Scientist: The target is a DUF4258 domain-containing protein from Haploplasma axanthum: MTLDECIGNIKEYDLIYILRDKNEMVWRKYALLDDDRDEIIRGLSHGDYCYGPELNYDSNKGEVWIFKKYISKYNYEFYIKITMKDDKRKCIVISLH

The starting antibody Fv is: VH: EVQLQQSGPVLVKPGASVKISCKASGYTFTDYYMHWVRQSNGKSLEWIGRIYPKYGVTSYKHNFKDKASLTVDKSSSTAYMELHSLTSEDSAVYYCARLPRIYWGQGTTLTVSS VL: QAVVTQESALTTSPGETVTLTCRSSTGPLDDDNVVNWVQEKPDHLFTGLIAGIRNRVPGVPARFSGSLIGDKAALTITGAQTEDEAIYFCALGQKPSIVFGGGTKLTVL

This is the structural model for those sequences.
């Protein structure tokens, strides 16, 4: 999967968010509702790309992509780690914090 | 096998401009950011900027915004860095590098001397 | 902007285990950070060793490993060899930029 394909899939695939303490703490701090989280993820661009694809040692979920996105509304840079389930057309958001 | 082949060493006078090339092979050139880094006489490494070859999207470290210009030629899988208004402080070894896995070019030595 | 700090020099012997560390002035390094390790050998030969804190680059010997130790990133060489004498740089991803440490000169005697 290329960066272009990754970005395209982020816009098309179903977004599945992993419930983790780091994620939930940031979601509460900035009052991120479902639509707010989707807006952040769907809005990722090439300039937000940081690293990947790379092997994910934190889970058995294959390769991960890392993005960082500053959003002026929150005055905060979100760390975003995702993996793709192409066969199920799902974008797994491992990290949004 | 990923390879990044850079242009040869350059000796120029202060005030000149130079263009350093980085020819990529062993991967799809347009799929990855190309980064540029320099190493000065103190052995410190300094990031200059990056370019996404498919769209020409660039980012620069603040102090290099007026010093460096990054371009690509997609047909030859070659990245370029042009350096402007050179001074002796720009004398360094310049590298292209691809992420992920940090594949490095062999370096291009730039000497700016009167 | 971040300042990345490494030991300036370390000395080890063949067969010993040595650990190099990498600290950021912006705070603890953890899994929110992209940390790469790069080896410099004579005549400016740079080789990527570790990608994304822990991932050994293909072809890199198994004696090299990356980890987090406390608030620092670490490169461990388990059973150091004489050819491991080099300068080792920590590279922190600060999108869009990369911030390098000053490098650790490893001597193997």
């Amino acid at each position: 999967m290329t960066l272009d394909e990754c970005i395209g899939n982020i816009k098309e695939y179903d977004l599945i968010y992993i419930l983790r303490d780091k994620n939930e703490m940031v979601w509460r701090k900035y009052a991120l509702l479902d639509d707010d989280r989707d807006e952040i993820i769907r809005g990722l661009s090439h300039g937000d790309y940081c690293y990947g694809p790379e092997l994910n040692y934190d889970s058995n979920k294959g390769e991960v992509w890392i993005f960082k996105k500053y959003i002026s509304k929150y005055n905060y840079e979100f760390y975003i780690k995702i993996t793709m389930k192409d066969d199920k057309r799902k974008c797994i958001v491992i990290s949004l914090h | 096998e990923v390879q990044l082949q850079q242009s040869g060493p350059v000796l120029v006078k202060p005030g000149a401009s130079v263009k350093i090339s980085c020819k990529a092979s062993g991967y799809t050139f347009t799929d990855y950011y190309m980064h540029w880094v320099r190493q000065s006489n103190g052995k410190s490494l300094e990031w200059i900027g990056r370019i996404y070859p498919k769209y020409g999207v660039t980012s620069y470290k603040h102090n290099f915004k007026d010093k460096a210009s990054l371009t690509v030629d997609k047909s030859s899988s070659t990245a370029y860095m042009e350096l402007h208004s050179l001074t002796s402080e720009d004398s360094a070894v310049y590298y292209c590098a691809r992420l992920p896995r940090i594949y490095w070019g062999q370096g291009t030595t730039l000497t700016v001397s009167s | 902007q971040a300042v990345v700090t490494q030991e300036s020099a370390l000395t080890t012997s063949p067969g010993e285990t040595v650990t190099l560390t990498c600290r950021s002035s912006t705070g603890p390094l953890d899994d929110d950070n992209v940390v790469n390790w790069v080896q410099e050998k004579p005549d400016h030969l740079f080789t990527g060793l570790i990608a994304g804190i822990r991932n050994r680059v293909p072809g890199v010997p198994a004696r090299f490993s990356g980890s987090l130790i406390g608030d620092k990133a670490a490169l461990t060489i388990t059973g150091a060899q004489t050819e491991d004498e080099a300068i080792y740089f920590c590279a922190l991803g600060q999108k869009p930029s990369i911030v390098f440490g000053g490098g650790t000169k490893l001597t193997v005697l």

Where do they meet?

Colleague: Every structure and outcome here is a computed prediction, not a measurement. HC and LC mark the binder's heavy and light chains, each numbered sequentially; unprefixed residues are the target's. The HC loops cover target T2 to D4 and the stretch from H46 to G52. The LC loops share Y51 and reach K22, E54, K68 and H97.

Scientist: How do HC Y33F and HC R50Y rate as a first round?

Colleague: Most likely very harmful, with no reliable pose predicted. HC Y33 and HC R50 hydrogen-bond to the target backbone at H46, G47 and Y49. Removing the hydroxyl and guanidinium probably undoes that anchoring. The parent sequence, our best so far, changes only when a round improves on it.

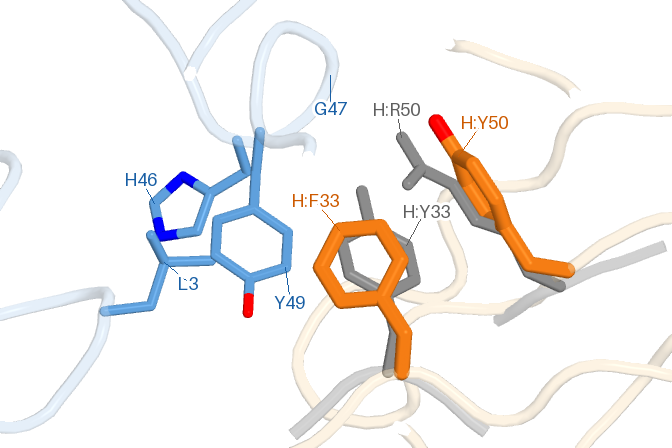
HC Y33F and HC R50Y, old side chains gray and new ones orange, with target L3, H46, G47 and Y49 in blue. Throughout, dashed lines are the polar contacts of just the one model drawn; some don't hold up in repeat predictions, and the text doesn't count them.

Scientist: Does HC L99W with LC D30H bind better or worse?

Colleague: Far worse, by prediction, and no dependable pose emerges. HC L99 in CDR-H3 rests on target Y51, and LC D30 in CDR-L1 pairs with K22. Crowding, lost charge or both could be responsible.

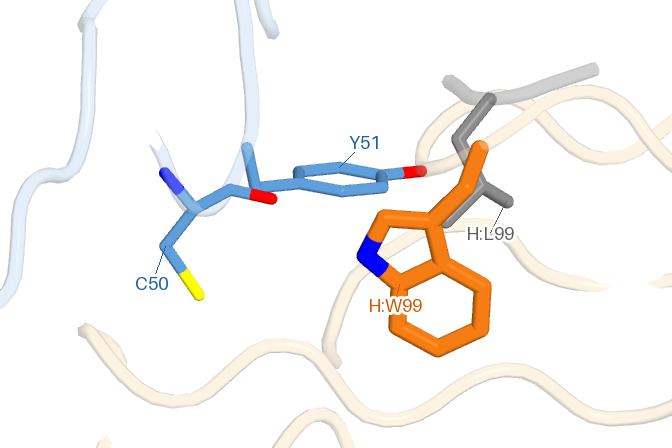
HC L99W overlaid on the earlier pose, with target C50 and Y51.

Scientist: Do HC P100Y and LC D32Q do anything to binding?

Colleague: They greatly weaken predicted binding, leaving the pose uncertain. HC P100 lies against target Y51 and G52, while LC D32 engages K22 and H97. Proline's rigidity and aspartate's charge may both matter.

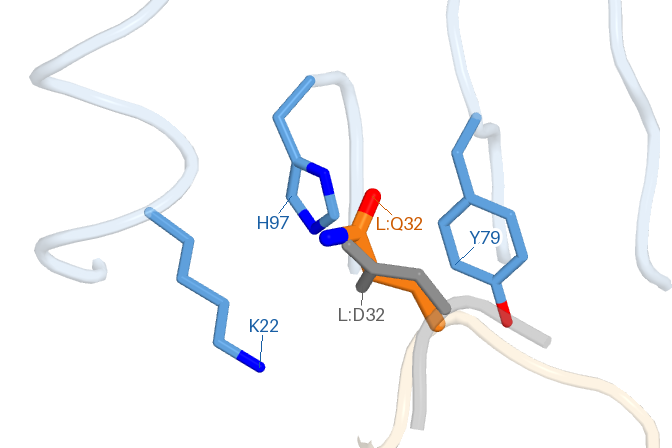
LC D32Q with target K22, Y79 and H97.

Scientist: Where does HC V57L stand against the parent sequence?

Colleague: Ahead in predicted binding, so it is carried forward. This CDR-H2 valine has no consistent target contact. Leucine, one carbon longer, reaches target H46 and plausibly buries more of its ring.

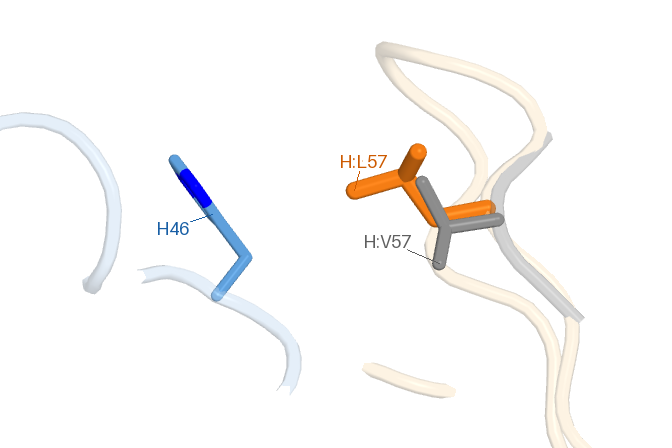
HC V57L with target H46.

Scientist: How would you rate HC Y55V with LC D31E?

Colleague: Harmful, the prediction says. HC Y55 hydrogen-bonds to target D4 and lies against D4 and H46. Valine loses all that, apparently a bigger loss than a new bond from HC Y52 to D4 can repay. LC E31 keeps the backbone bond to K81.

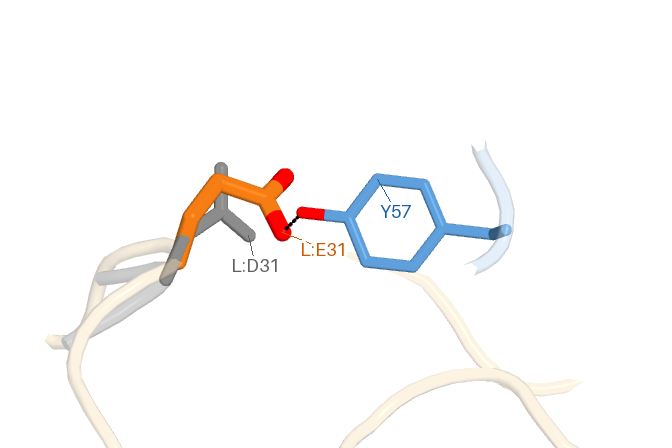
LC D31E with target Y57.

Scientist: If I order HC Y33W with HC I102F, should I expect better or worse binding?

Colleague: Better, as modelled, and both join the parent sequence. In CDR-H1, tryptophan gives up tyrosine's L3 contact and bond to the H46 backbone, but spreads across target H46 and Y49. LC N55 also gains contact with L55. HC 102 has no steady contact either way, though an indirect contribution remains possible.

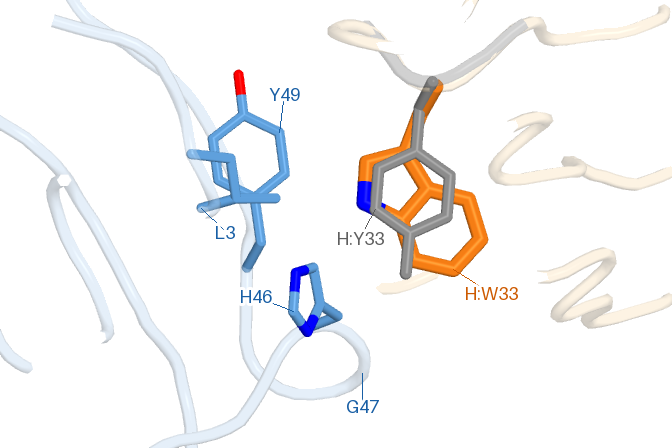
HC Y33W with target L3, H46, G47 and Y49.

Scientist: Do HC Y55R and LC G93R affect binding?

Colleague: Yes, predicted binding falls sharply, with no trustworthy pose. The edits replace the ring lying on target D4 and H46, and a CDR-L3 glycine whose backbone bonds to K68. An arginine near that lysine could be repelled, but either edit may be at fault.

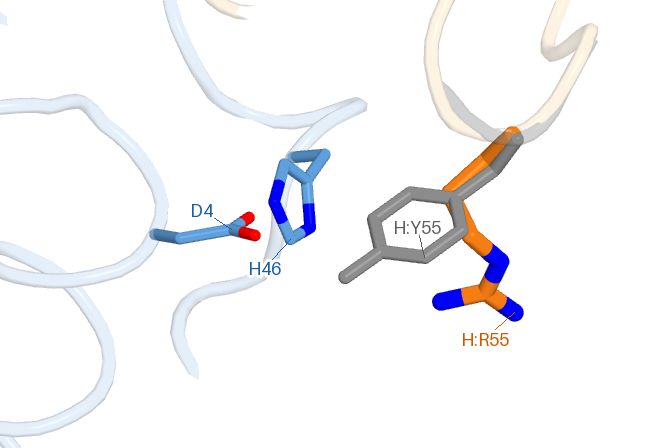
HC Y55R overlaid on the earlier pose, with target D4 and H46.

Scientist: Where does HC L99N stand?

Colleague: Level with the parent sequence in the prediction, so it is not kept. Asparagine still touches target Y51 and adds a hydrogen bond to the C50 backbone. That gain may be offset as LC N36 loses its bond to Y51 and LC N55 leaves L55.

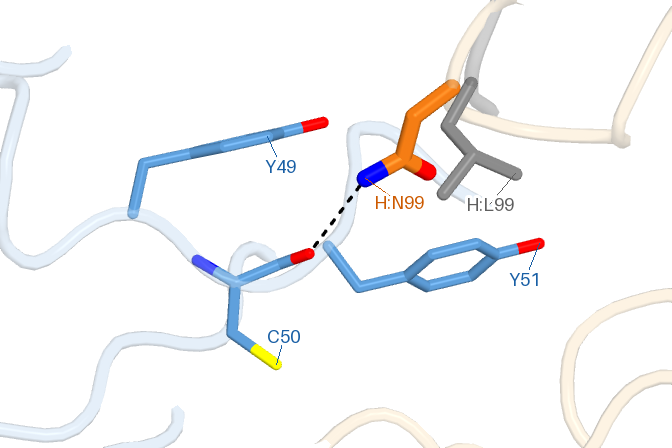
HC L99N with target Y49, C50 and Y51.

Scientist: Rate LC D31Y together with LC D32E.

Colleague: Very harmful to predicted binding. LC D31 touches target Y57 and bonds through its backbone to K81, whereas tyrosine only grazes Y79 and K81. LC D32 forms salt bridges with R20, K22 and K81; glutamate keeps only the K22 bridge, suggesting that length matters as well as charge. Contacts with Y51 and I66 are lost elsewhere too.

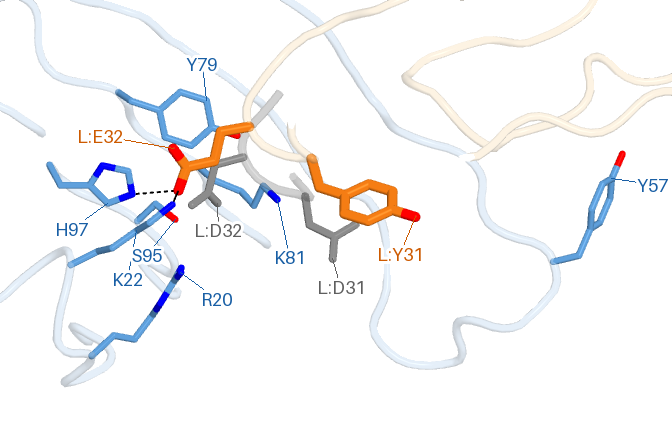
LC D31Y and LC D32E with target R20, K22, Y57, Y79, K81, S95 and H97.

Scientist: Is HC P100F with LC R54I better or worse?

Colleague: Much worse, as computed. Phenylalanine meets target G52 and P53, where proline meets Y51 and G52. LC 54 in CDR-L2 touches Y57 either way. Despite new contacts at G47 and Y57, other HC residues lose packing against D4, H46 and Y51, suggesting a shifted fit.

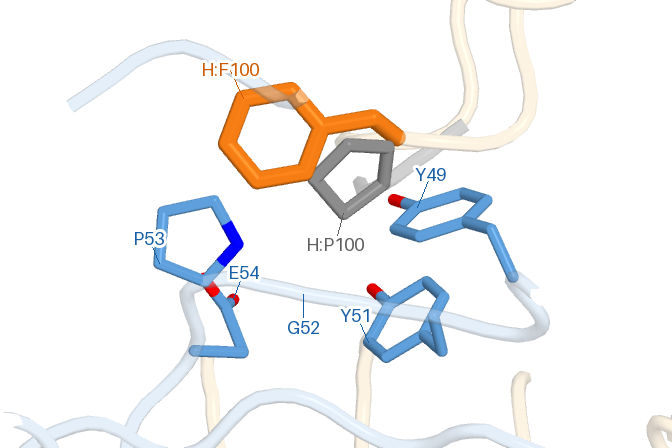
HC P100F with target Y49, Y51, G52, P53 and E54.

Scientist: Does HC L99N with LC G93L change anything?

Colleague: Yes, it strengthens predicted binding, and both edits are kept. HC N99 trades contact with target Y51 for a bond to the C50 backbone. LC L93 loses glycine's backbone bond to K68 but settles against Y51, which also gains a bond from the LC G52 backbone. LC D32 loses bonds to R20 and H97, and LC N36 to Y51. Since HC L99N alone is neutral, the new leucine probably supplies the gain, possibly with the asparagine's help.

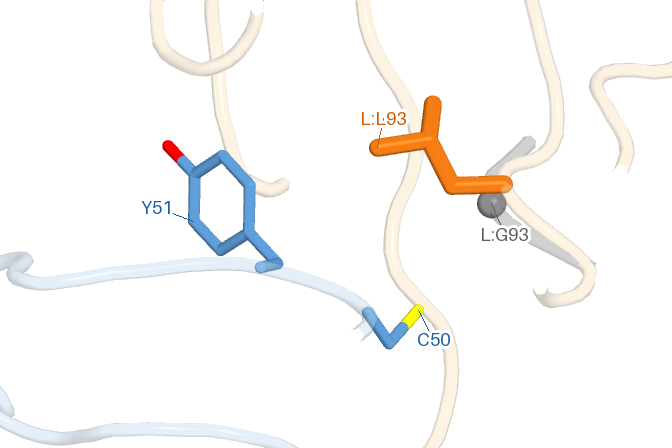
LC G93L with target C50 and Y51.

Scientist: Where does LC Q94E fall relative to this parent sequence?

Colleague: About level, by prediction, and it is not adopted. Both side chains merely brush target K68, and the added negative charge forms no salt bridge.

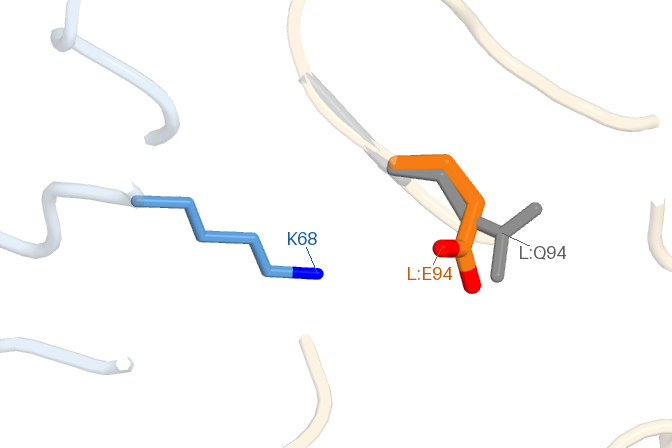
LC Q94E with target K68.

Scientist: What is your rating of HC Y55F with LC D32N?

Colleague: Expected to be harmful. Phenylalanine keeps target H46 but, lacking the hydroxyl, lets go of D4, although HC Y52 picks up a bond there. Asparagine keeps Y79 but loses the K22 salt bridge and the H97 contact. Similar shapes seem insufficient without the original polar groups.

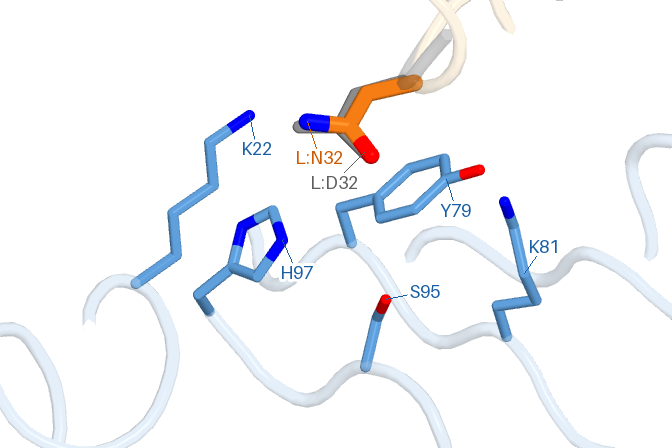
LC D32N with target K22, Y79, K81, S95 and H97.

Scientist: Would HC Y52L with HC R101K bind better or worse?

Colleague: Far worse in the prediction, which finds no convincing pose. HC Y52 sits against target L3 and H46, and HC R101 pairs with E54. Leucine lacks the flat ring and lysine has less reach, so either could disturb the fit.

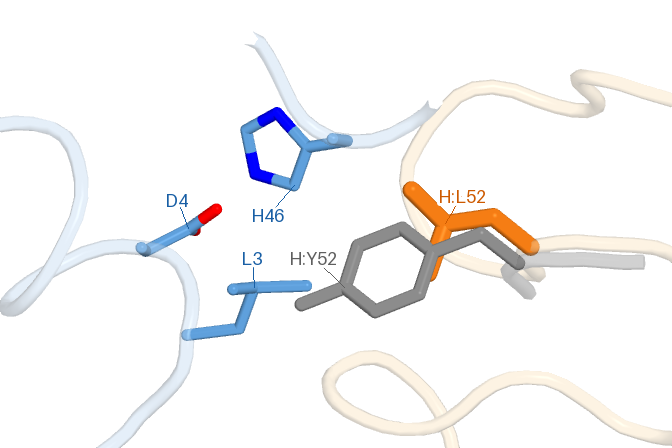
HC Y52L overlaid on the earlier pose, with target L3, D4 and H46.

Scientist: Do HC D31E and LC N36Y make any difference?

Colleague: Yes, modelled binding drops steeply. Yet HC 31 still touches target T2, and LC 36 still skims Y51. LC V34 loses I66 while other contacts appear, so the contacts don't explain a drop this large.

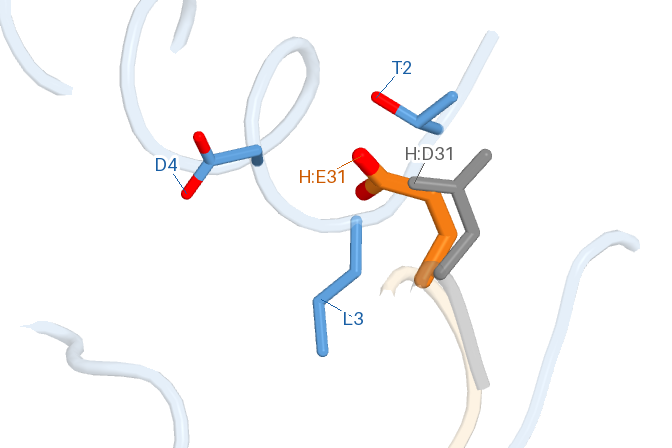
HC D31E with target T2, L3 and D4.

Scientist: How does HC K54R compare with the parent sequence?

Colleague: Level in predicted binding, so lysine stays. Both form a salt bridge with target D4, suggesting that either positive side chain serves.

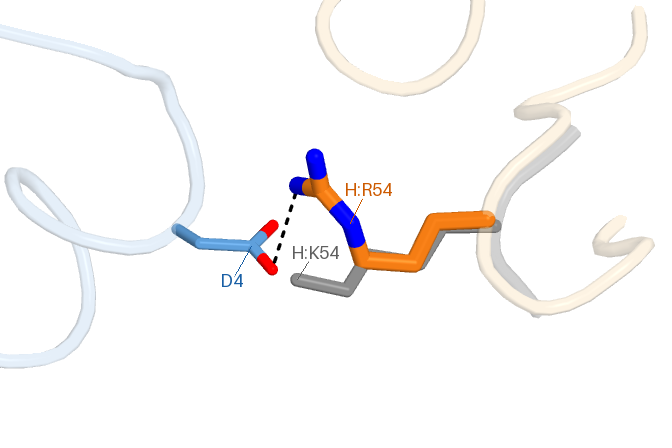
HC K54R with target D4.

Scientist: Rate a round with HC R50Y and LC R54K.

Colleague: Severely harmful, as predicted. Tyrosine loses the bonds from HC R50 to the backbone of target G47 and Y49, with no steady replacement. LC K54 makes fuller contact with Y57 than arginine does. HC R50Y is the likelier cause, though it is never tried alone.

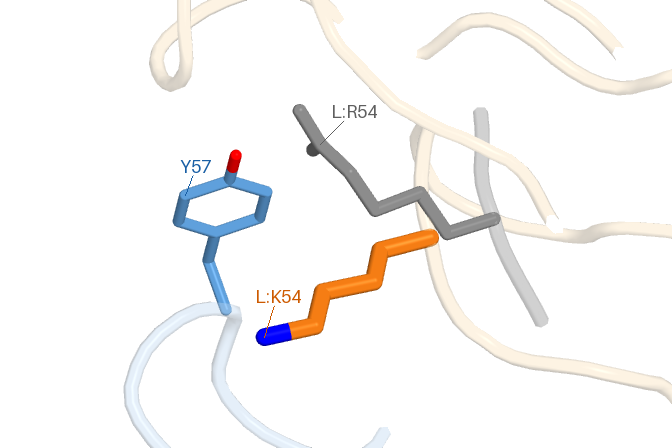
LC R54K with target Y57.

Scientist: I'm considering LC D32Y. Better or worse?

Colleague: Worse; predicted binding drops. Tyrosine keeps contact with target Y79 and H97 and hydrogen-bonds to R20, but K22 loses its salt bridges to both LC 32 and LC D30. The new bond apparently cannot replace that charge pairing.

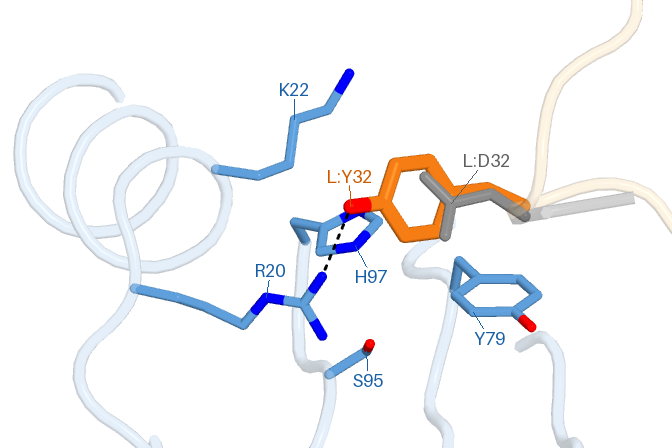
LC D32Y with target R20, K22, Y79, S95 and H97.

Scientist: Which design is best overall?

Colleague: The one carrying HC Y33W, HC V57L, HC L99N, HC I102F and LC G93L. It has a confidently modelled interface and is predicted to bind far better than the start: VH: EVQLQQSGPVLVKPGASVKISCKASGYTFTDYWMHWVRQSNGKSLEWIGRIYPKYGLTSYKHNFKDKASLTVDKSSSTAYMELHSLTSEDSAVYYCARNPRFYWGQGTTLTVSS VL: QAVVTQESALTTSPGETVTLTCRSSTGPLDDDNVVNWVQEKPDHLFTGLIAGIRNRVPGVPARFSGSLIGDKAALTITGAQTEDEAIYFCALLQKPSIVFGGGTKLTVL

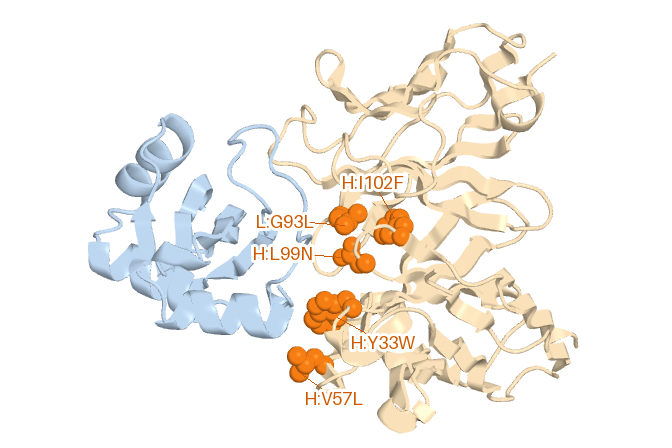
The final complex, target pale blue and binder pale orange, with side chains that differ from the start as orange spheres.

Scientist: So what does this target want from a binder?

Colleague: The predictions favor aromatic and nonpolar side chains around target H46, supplied by HC W33, HC Y52, HC Y55 and HC L57. Around Y51 they favor aliphatic packing from HC P100, LC V34 and LC L93, with HC N99 bonding to the neighboring backbone. The preferred polar anchors are HC R50 for the G47 and Y49 backbone, the HC Y55 hydroxyl and a positive HC 54 for D4, HC R101 for E54, and LC D30 and LC D32 for K22.

They disfavor replacing LC D32 or HC Y55, and putting large aromatics at HC 50, HC 99, HC 100 or LC 36. Most of those warnings come from paired edits, so the blame on any single position is an inference.